# Side-chain replacements in a minibinder against a thiamine-binding protein domain

The target was a thiamine-binding protein domain-containing protein. Its site combined a strand, running from V73 to Y81, with a helical face that included L51, L55, V58, Q59, N62 and E63.

Target sequence: MANALVSIQILPRTPEGESVIPYVDRAIDIIKASGVPYRVAPLETTMEGELGALLAVVQQMNEAMTELGCPSVISQIKIYYNPGEGASMDRLLEKYPDGR

Starting minibinder, 94 residues: GGPLYADVTFFNNSPETFEEFVLVILAVMAVFGGLDESYADNLKKLAKSARVRGNRVVIEFKNGIYVVVYKDSPEEAERAKEKFERKVEERKSQ

A model of the two together, with the target as the first chain:
Amino acid sequence: MANALVSIQILPRTPEGESVIPYVDRAIDIIKASGVPYRVAPLETTMEGELGALLAVVQQMNEAMTELGCPSVISQIKIYYNPGEGASMDRLLEKYPDGR
Amino acid sequence: GGPLYADVTFFNNSPETFEEFVLVILAVMAVFGGLDESYADNLKKLAKSARVRGNRVVIEFKNGIYVVVYKDSPEEAERAKEKFERKVEERKSQ
Repeated sequence: MANALVSIQILPRTPEGESVIPYVDRAIDIIKASGVPYRVAPLETTMEGELGALLAVVQQMNEAMTELGCPSVISQIKIYYNPGEGASMDRLLEKYPDGR
Repeated sequence: GGPLYADVTFFNNSPETFEEFVLVILAVMAVFGGLDESYADNLKKLAKSARVRGNRVVIEFKNGIYVVVYKDSPEEAERAKEKFERKVEERKSQ
């Protein structure tokens, strides 16, 4: 069923110039609540699923930054889309157990 | 065709900006990724330009979003740019 991988690095400008970390944590909580398989890495989080559903999660993450009062947000997104053969993080990473 | 890789960077300050981001991605996927052709209808309102840089097609949209689509060669990137431009022209002719 998964036909896409979508990675996102969300970079909000904070309302008072404070740390972005709590804002990024809130965005990651949205990914958790969505139920899609995901993997957090130091620079970005990768999600696996159906493309439309993953784009909806990206939209929710960005909307949450606006709702928290962020005056602007940069999103850096990478998309792998393969409707024919599908998409799997486990399959792509099988040669690198433990991410190494 | 085969798998599609794309990079997107965007700024947003409103919920409408997020909707436009989704429409841009769906339009690109309609042209290159085998998604439903009806999503390409958005190209007439949103597309601005496309150019080739090496193996990449750099697509600029009127809302300031850029999408970079990766191909296996400069020749494939040129064909992809021409395909994108043709799709935009078809939508403007309707």

All structures and outcomes here were computed, so "better" and "poorer" describe predictions rather than measured affinities.

In the starting model, the binder's first strand paired with the target strand through backbone hydrogen bonds from L4, A6, V8, F10 and N12. Its first helix presented F18, F21, I25 and M29 to the site. Each trial was compared with the baseline, the best design up to that point. Below, target residues are marked as such, and all others belong to the binder.

## Trial 1: N12Q

N12Q, in the first strand, gave a comparable predicted binder, and the baseline stayed as it was. Glutamine kept the backbone hydrogen bond to target V73, and its longer side chain reached target N62. Meanwhile, F18 lost contact with target E63, so gain and loss may have cancelled.

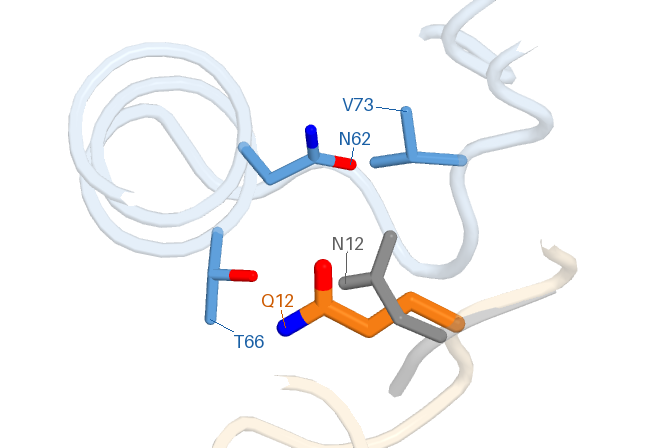
N12Q, with the old side chain in gray, the new one in orange, and target N62, T66 and V73 in blue. Dashes in these pictures mark polar contacts in a single prediction; the discussion ignores those that don't recur across predictions.

## Trial 2: F18A

The helix replacement F18A produced a much better predicted binder and became the baseline. Phenylalanine had rested against target Q59, N62 and E63, which alanine hardly reached. However, N12 now met target N62, and V22 and L26 met target L55. Removing a bulky ring from this polar patch probably let the surrounding residues settle closer.

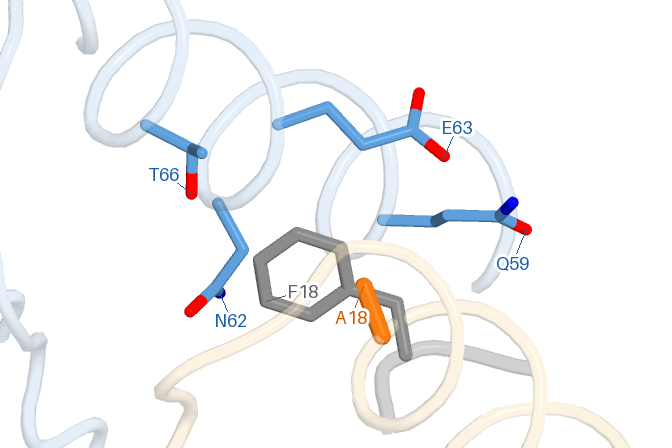
F18A beside target Q59, N62, E63 and T66.

## Trial 3: N13H

With N13H, in the loop after the first strand, the design was a poorer predicted binder, so N13 stayed. Both asparagine and histidine only grazed target P71 and S72, and A18 gained a contact with target Q59. These contacts did not explain the decline.

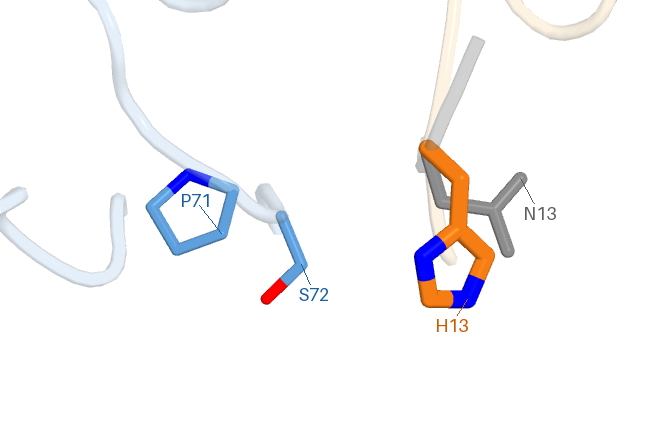
N13H near target P71 and S72.

## Trial 4: Y5T/G33Y

Y5T/G33Y made a much poorer predicted binder and was set aside. In the strand, tyrosine had lain against target Y80, which threonine scarcely touched. In the helix, Y33 found no stable partner on the target. Although some contacts formed elsewhere, F10 lost its contact with target N62 and N12 its hydrogen bond to that residue. Neither replacement could be blamed alone.

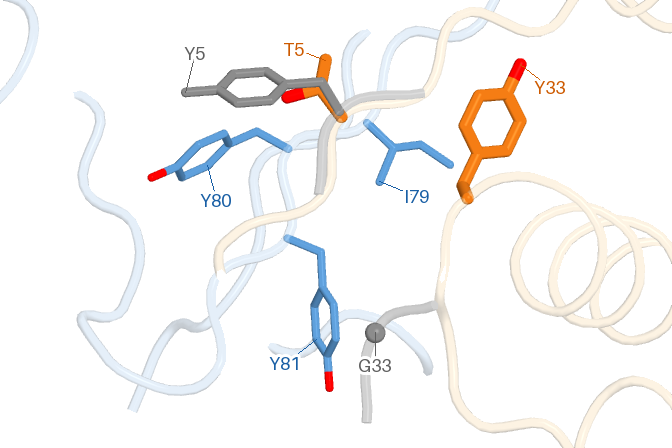
Y5T/G33Y with target I79, Y80 and Y81.

## Trial 5: N12Q

N12Q, now on the baseline carrying F18A, yielded a poorer predicted binder and was not kept. In this background, asparagine formed a hydrogen bond to target N62. Glutamine still touched that residue but bonded to target T66 instead. A previously neutral replacement may thus have become costly because there was now a well-placed bond to lose.

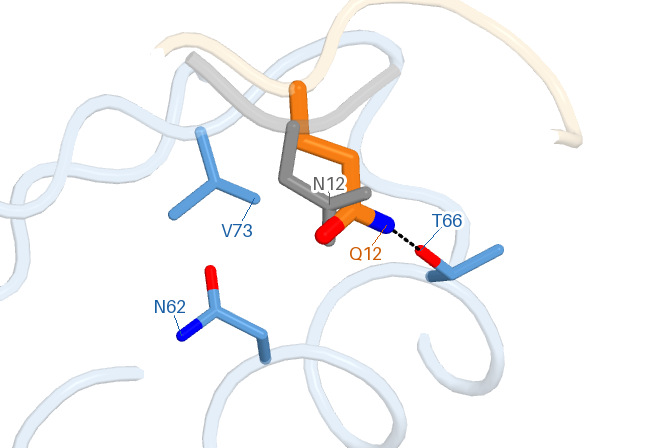
N12Q among target N62, T66 and V73.

## Trial 6: A6W/M29L

The A6W/M29L variant was a much poorer predicted binder and was dropped. Tryptophan kept the strand's backbone bond to target I79 and added side-chain contact there. In the helix, methionine had reached target L51, I79 and Y81, whereas leucine retained only the last. N12 also lost its hydrogen bond to target N62. Crowding by tryptophan, leucine's shorter reach, or both could have been responsible.

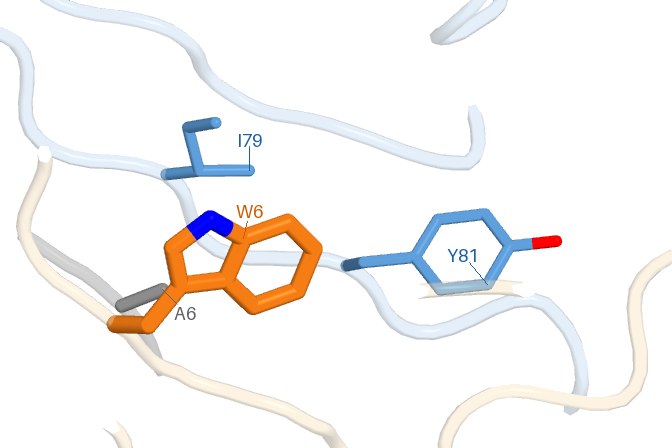
A6W beside target I79 and Y81.

## Trial 7: A6I

A6I gave a better predicted binder and was carried forward. The backbone bond to target I79 persisted, while F11 lost contact with target S72 and M29 with target I79, so the contacts offered no clear explanation. Isoleucine is beta-branched and favors strand conformations, which may have supported the pairing.

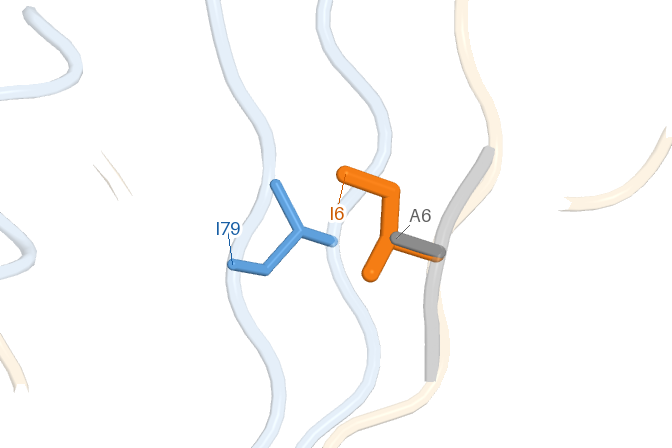
A6I next to target I79.

## Trial 8: N12H

N12H resulted in a much poorer predicted binder, and asparagine remained. Histidine preserved the hydrogen bonds to target N62 and V73, and new contacts appeared nearby, including P15 with target T66. No lost contact accounted for the result. Together with the glutamine trials, it suggested that a larger side chain offered no advantage here.

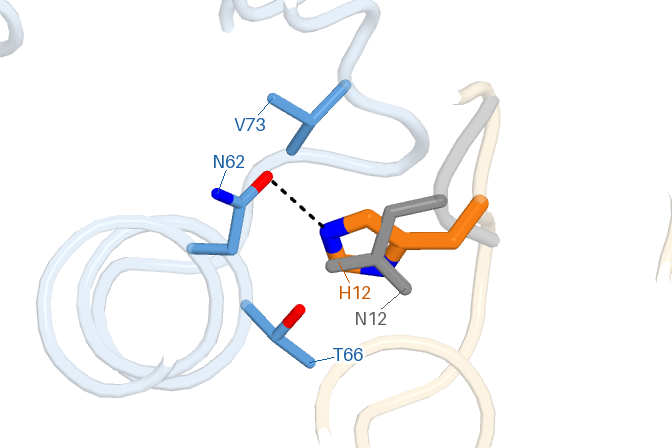
N12H with target N62, T66 and V73.

## Trial 9: L4I/F21W

Combining L4I/F21W made a much poorer predicted binder, and neither was retained. Isoleucine added contact with target Y81. Tryptophan kept phenylalanine's partners, target L55, V58 and I77, and also reached target Q59, but V22 lost contact with target L55. The larger ring might have displaced the helix, although its effect was not separated from that of L4I.

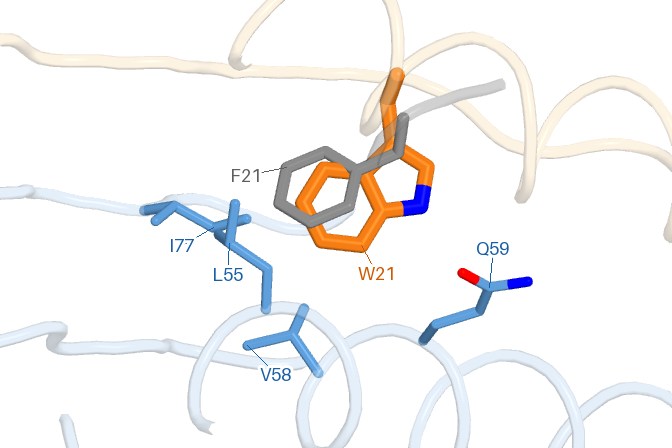
F21W among target L55, V58, Q59 and I77.

## Trial 10: Y5E/E19N

Y5E/E19N left predicted binding about the same, and the baseline did not change. Glutamate lay against target Y80 as tyrosine had, while helix position 19 only brushed target Q59 before and after. At least in this pairing, an aromatic ring at position 5 appeared dispensable.

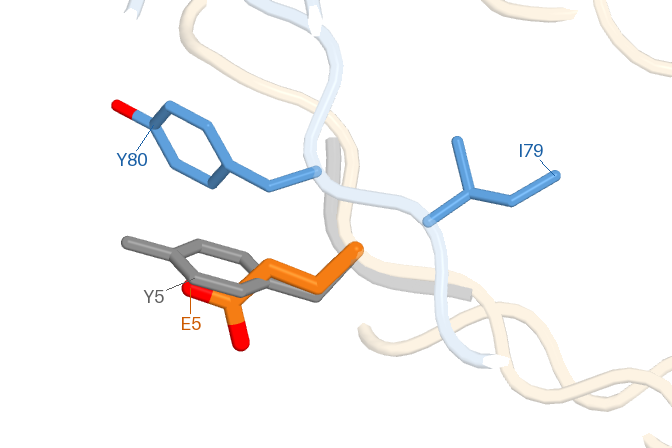
Y5E beside target I79 and Y80.

## Trial 11: F11Y

The strand replacement F11Y gave a similar predicted binder and was not adopted. Both rings leaned on target I74. Tyrosine's added hydroxyl made no new target contact, consistent with the shared ring supplying the interaction.

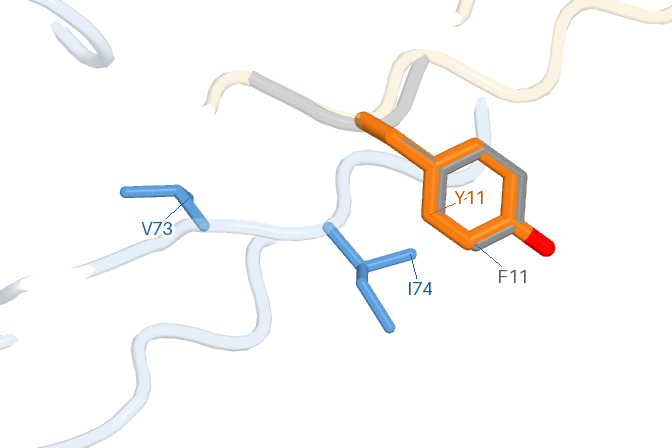
F11Y near target V73 and I74.

## Trial 12: V8R

V8R produced a much poorer predicted binder and was discarded. Valine had formed a backbone hydrogen bond with target I77 in the middle of the paired strand. Arginine lost it and merely skimmed target S75. The salt bridge from D7 to target K78 also disappeared, as did the contacts of Y5 with target Y80 and F11 with target I74. A long, charged side chain probably fitted badly in these hydrophobic surroundings and disturbed the pairing.

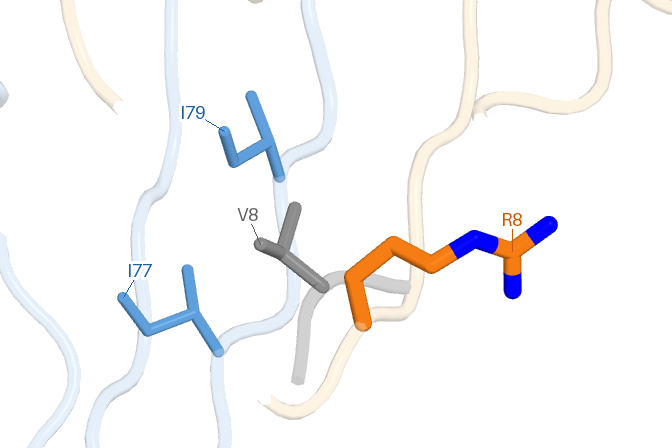
V8R with target I77 and I79.

## Trial 13: F10V/I25M

F10V/I25M made a better predicted binder, and both replacements joined the baseline. Valine kept the backbone bond to target S75 but gave up phenylalanine's contact with target N62. Methionine touched target L55, as isoleucine had. Elsewhere, N12 gained a hydrogen bond to the backbone of target N62, V8 met target I77 and L4 met target Y81, while L26 left target L55. The strand may have seated more closely, but the credit belonged to the pair.

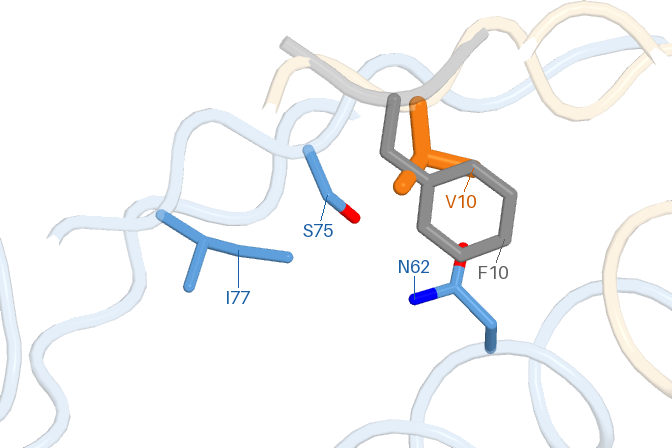
F10V beside target N62, S75 and I77.

## Trial 14: F21V

With F21V, the design became a much poorer predicted binder, so F21 stayed. The ring had spanned target L55, V58, Q59 and I77, whereas valine made only glancing contact with the last of these. The salt bridge from D7 to target K78 was also lost. Valine was probably too small to fill the largely hydrophobic space between the target's helix and strand.

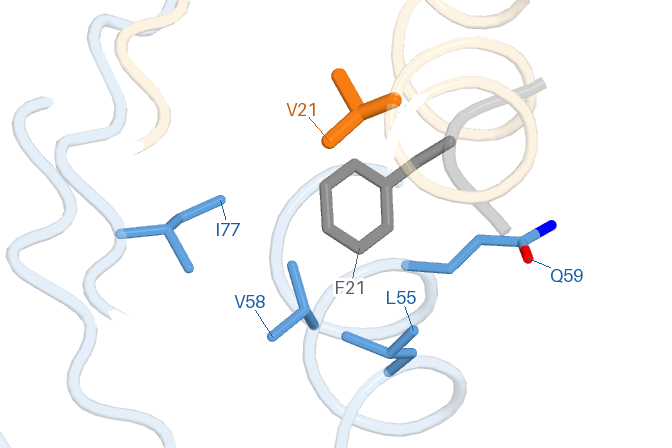
F21V among target L55, V58, Q59 and I77.

## Trial 15: T9L

T9L, in the strand, gave a much poorer predicted binder and was rejected. Threonine had hydrogen-bonded to target Q76. Leucine touched the same residue but had no hydroxyl to offer. N12 also lost its hydrogen bonds to target N62, and A18 its contact there, suggesting that the disturbance spread beyond the replaced residue.

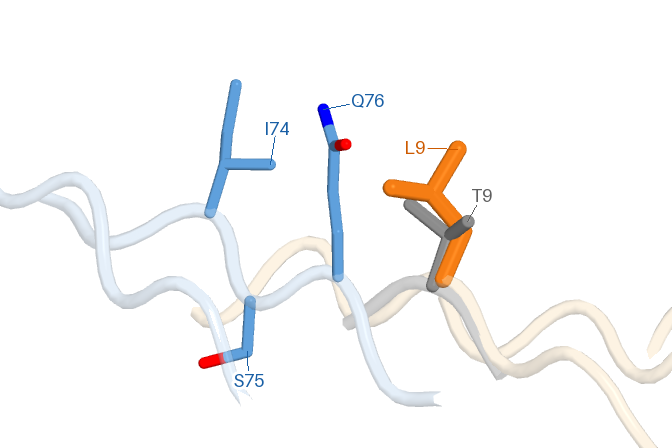
T9L near target I74, S75 and Q76.

## Trial 16: P3K/I6Q

P3K/I6Q yielded a much poorer predicted binder, leaving the baseline in place. The loop proline had nestled against target Y80 and N82, while lysine made no lasting contact. Glutamine kept the backbone bond to target I79, but N12 lost its bonds to target N62. A more flexible loop or a polar side chain at position 6 could each have contributed.

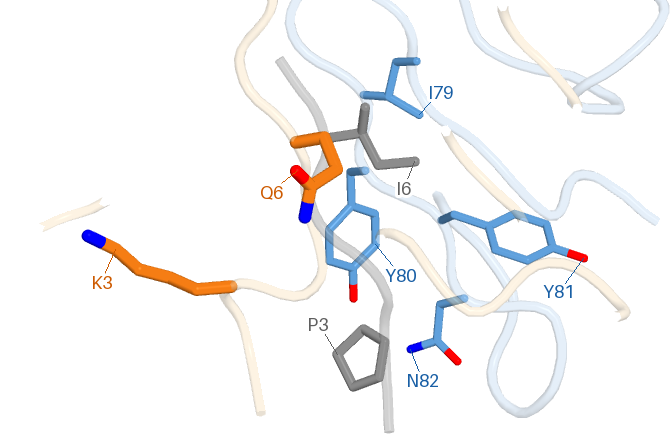
P3K/I6Q with target I79, Y80, Y81 and N82.

## Trial 17: V22N

The helix replacement V22N made a much poorer predicted binder and was not kept. Valine had touched target L55 and Q59. Asparagine hydrogen-bonded to target Q59 but lost the leucine contact, and the backbones of E19 and F21 no longer bonded to that glutamine. The new amide may have competed with the binder's own backbone while sacrificing hydrophobic contact.

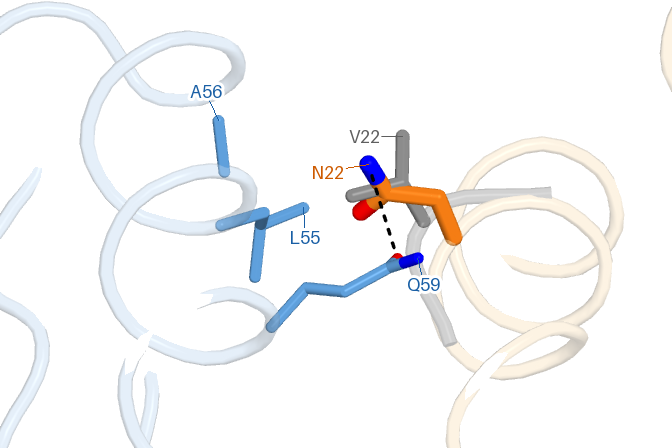
V22N beside target L55, A56 and Q59.

## The resulting design and what the target favored

The best design came from trial 13 and carried A6I/F10V/F18A/I25M. It was a much better predicted binder than the start, with a confidently modelled interface.

Final sequence: GGPLYIDVTVFNNSPETAEEFVLVMLAVMAVFGGLDESYADNLKKLAKSARVRGNRVVIEFKNGIYVVVYKDSPEEAERAKEKFERKVEERKSQ

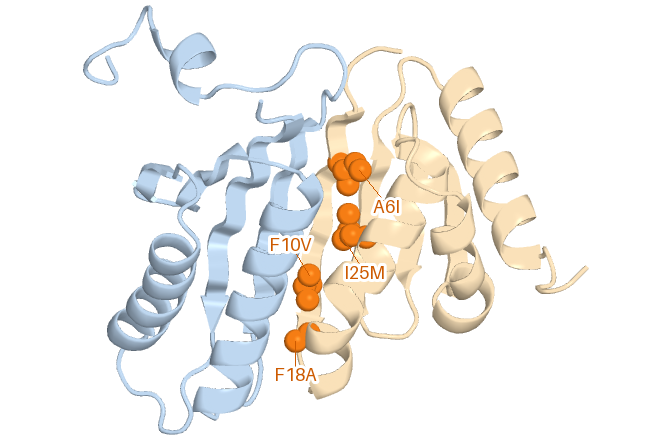
The whole final complex, with the target in pale blue, the binder in pale orange, and side chains that differ from the start as orange spheres.

The predictions favored an unbroken strand pairing, with binder positions 4, 6, 8, 10 and 12 bonded to target Y81, I79, I77, S75 and V73, respectively. Beta-branched hydrophobic residues suited its middle: I6, V8 and V10, the last tested only alongside M25. Polar side chains complemented them, with D7 meeting target K78, T9 meeting target Q76 and N12 meeting target N62. P3 covered target Y80 and N82, and position 11 accepted either phenylalanine or tyrosine.

On the helix, the models preferred small alanine at position 18, facing the target's polar patch, and phenylalanine at 21, between the target's helix and strand. Hydrophobic V22 and M25 covered target L55, while M29 reached target L51 and Y81.

The predictions argued against arginine at position 8, leucine in place of the hydrogen-bonding T9, larger residues at 12, histidine at 13, a bulky ring at 18, a small side chain at 21 and a polar amide at 22. Overall, they favored side chains that let the strand and helix sit against the target together, and added contact alone was an unreliable guide.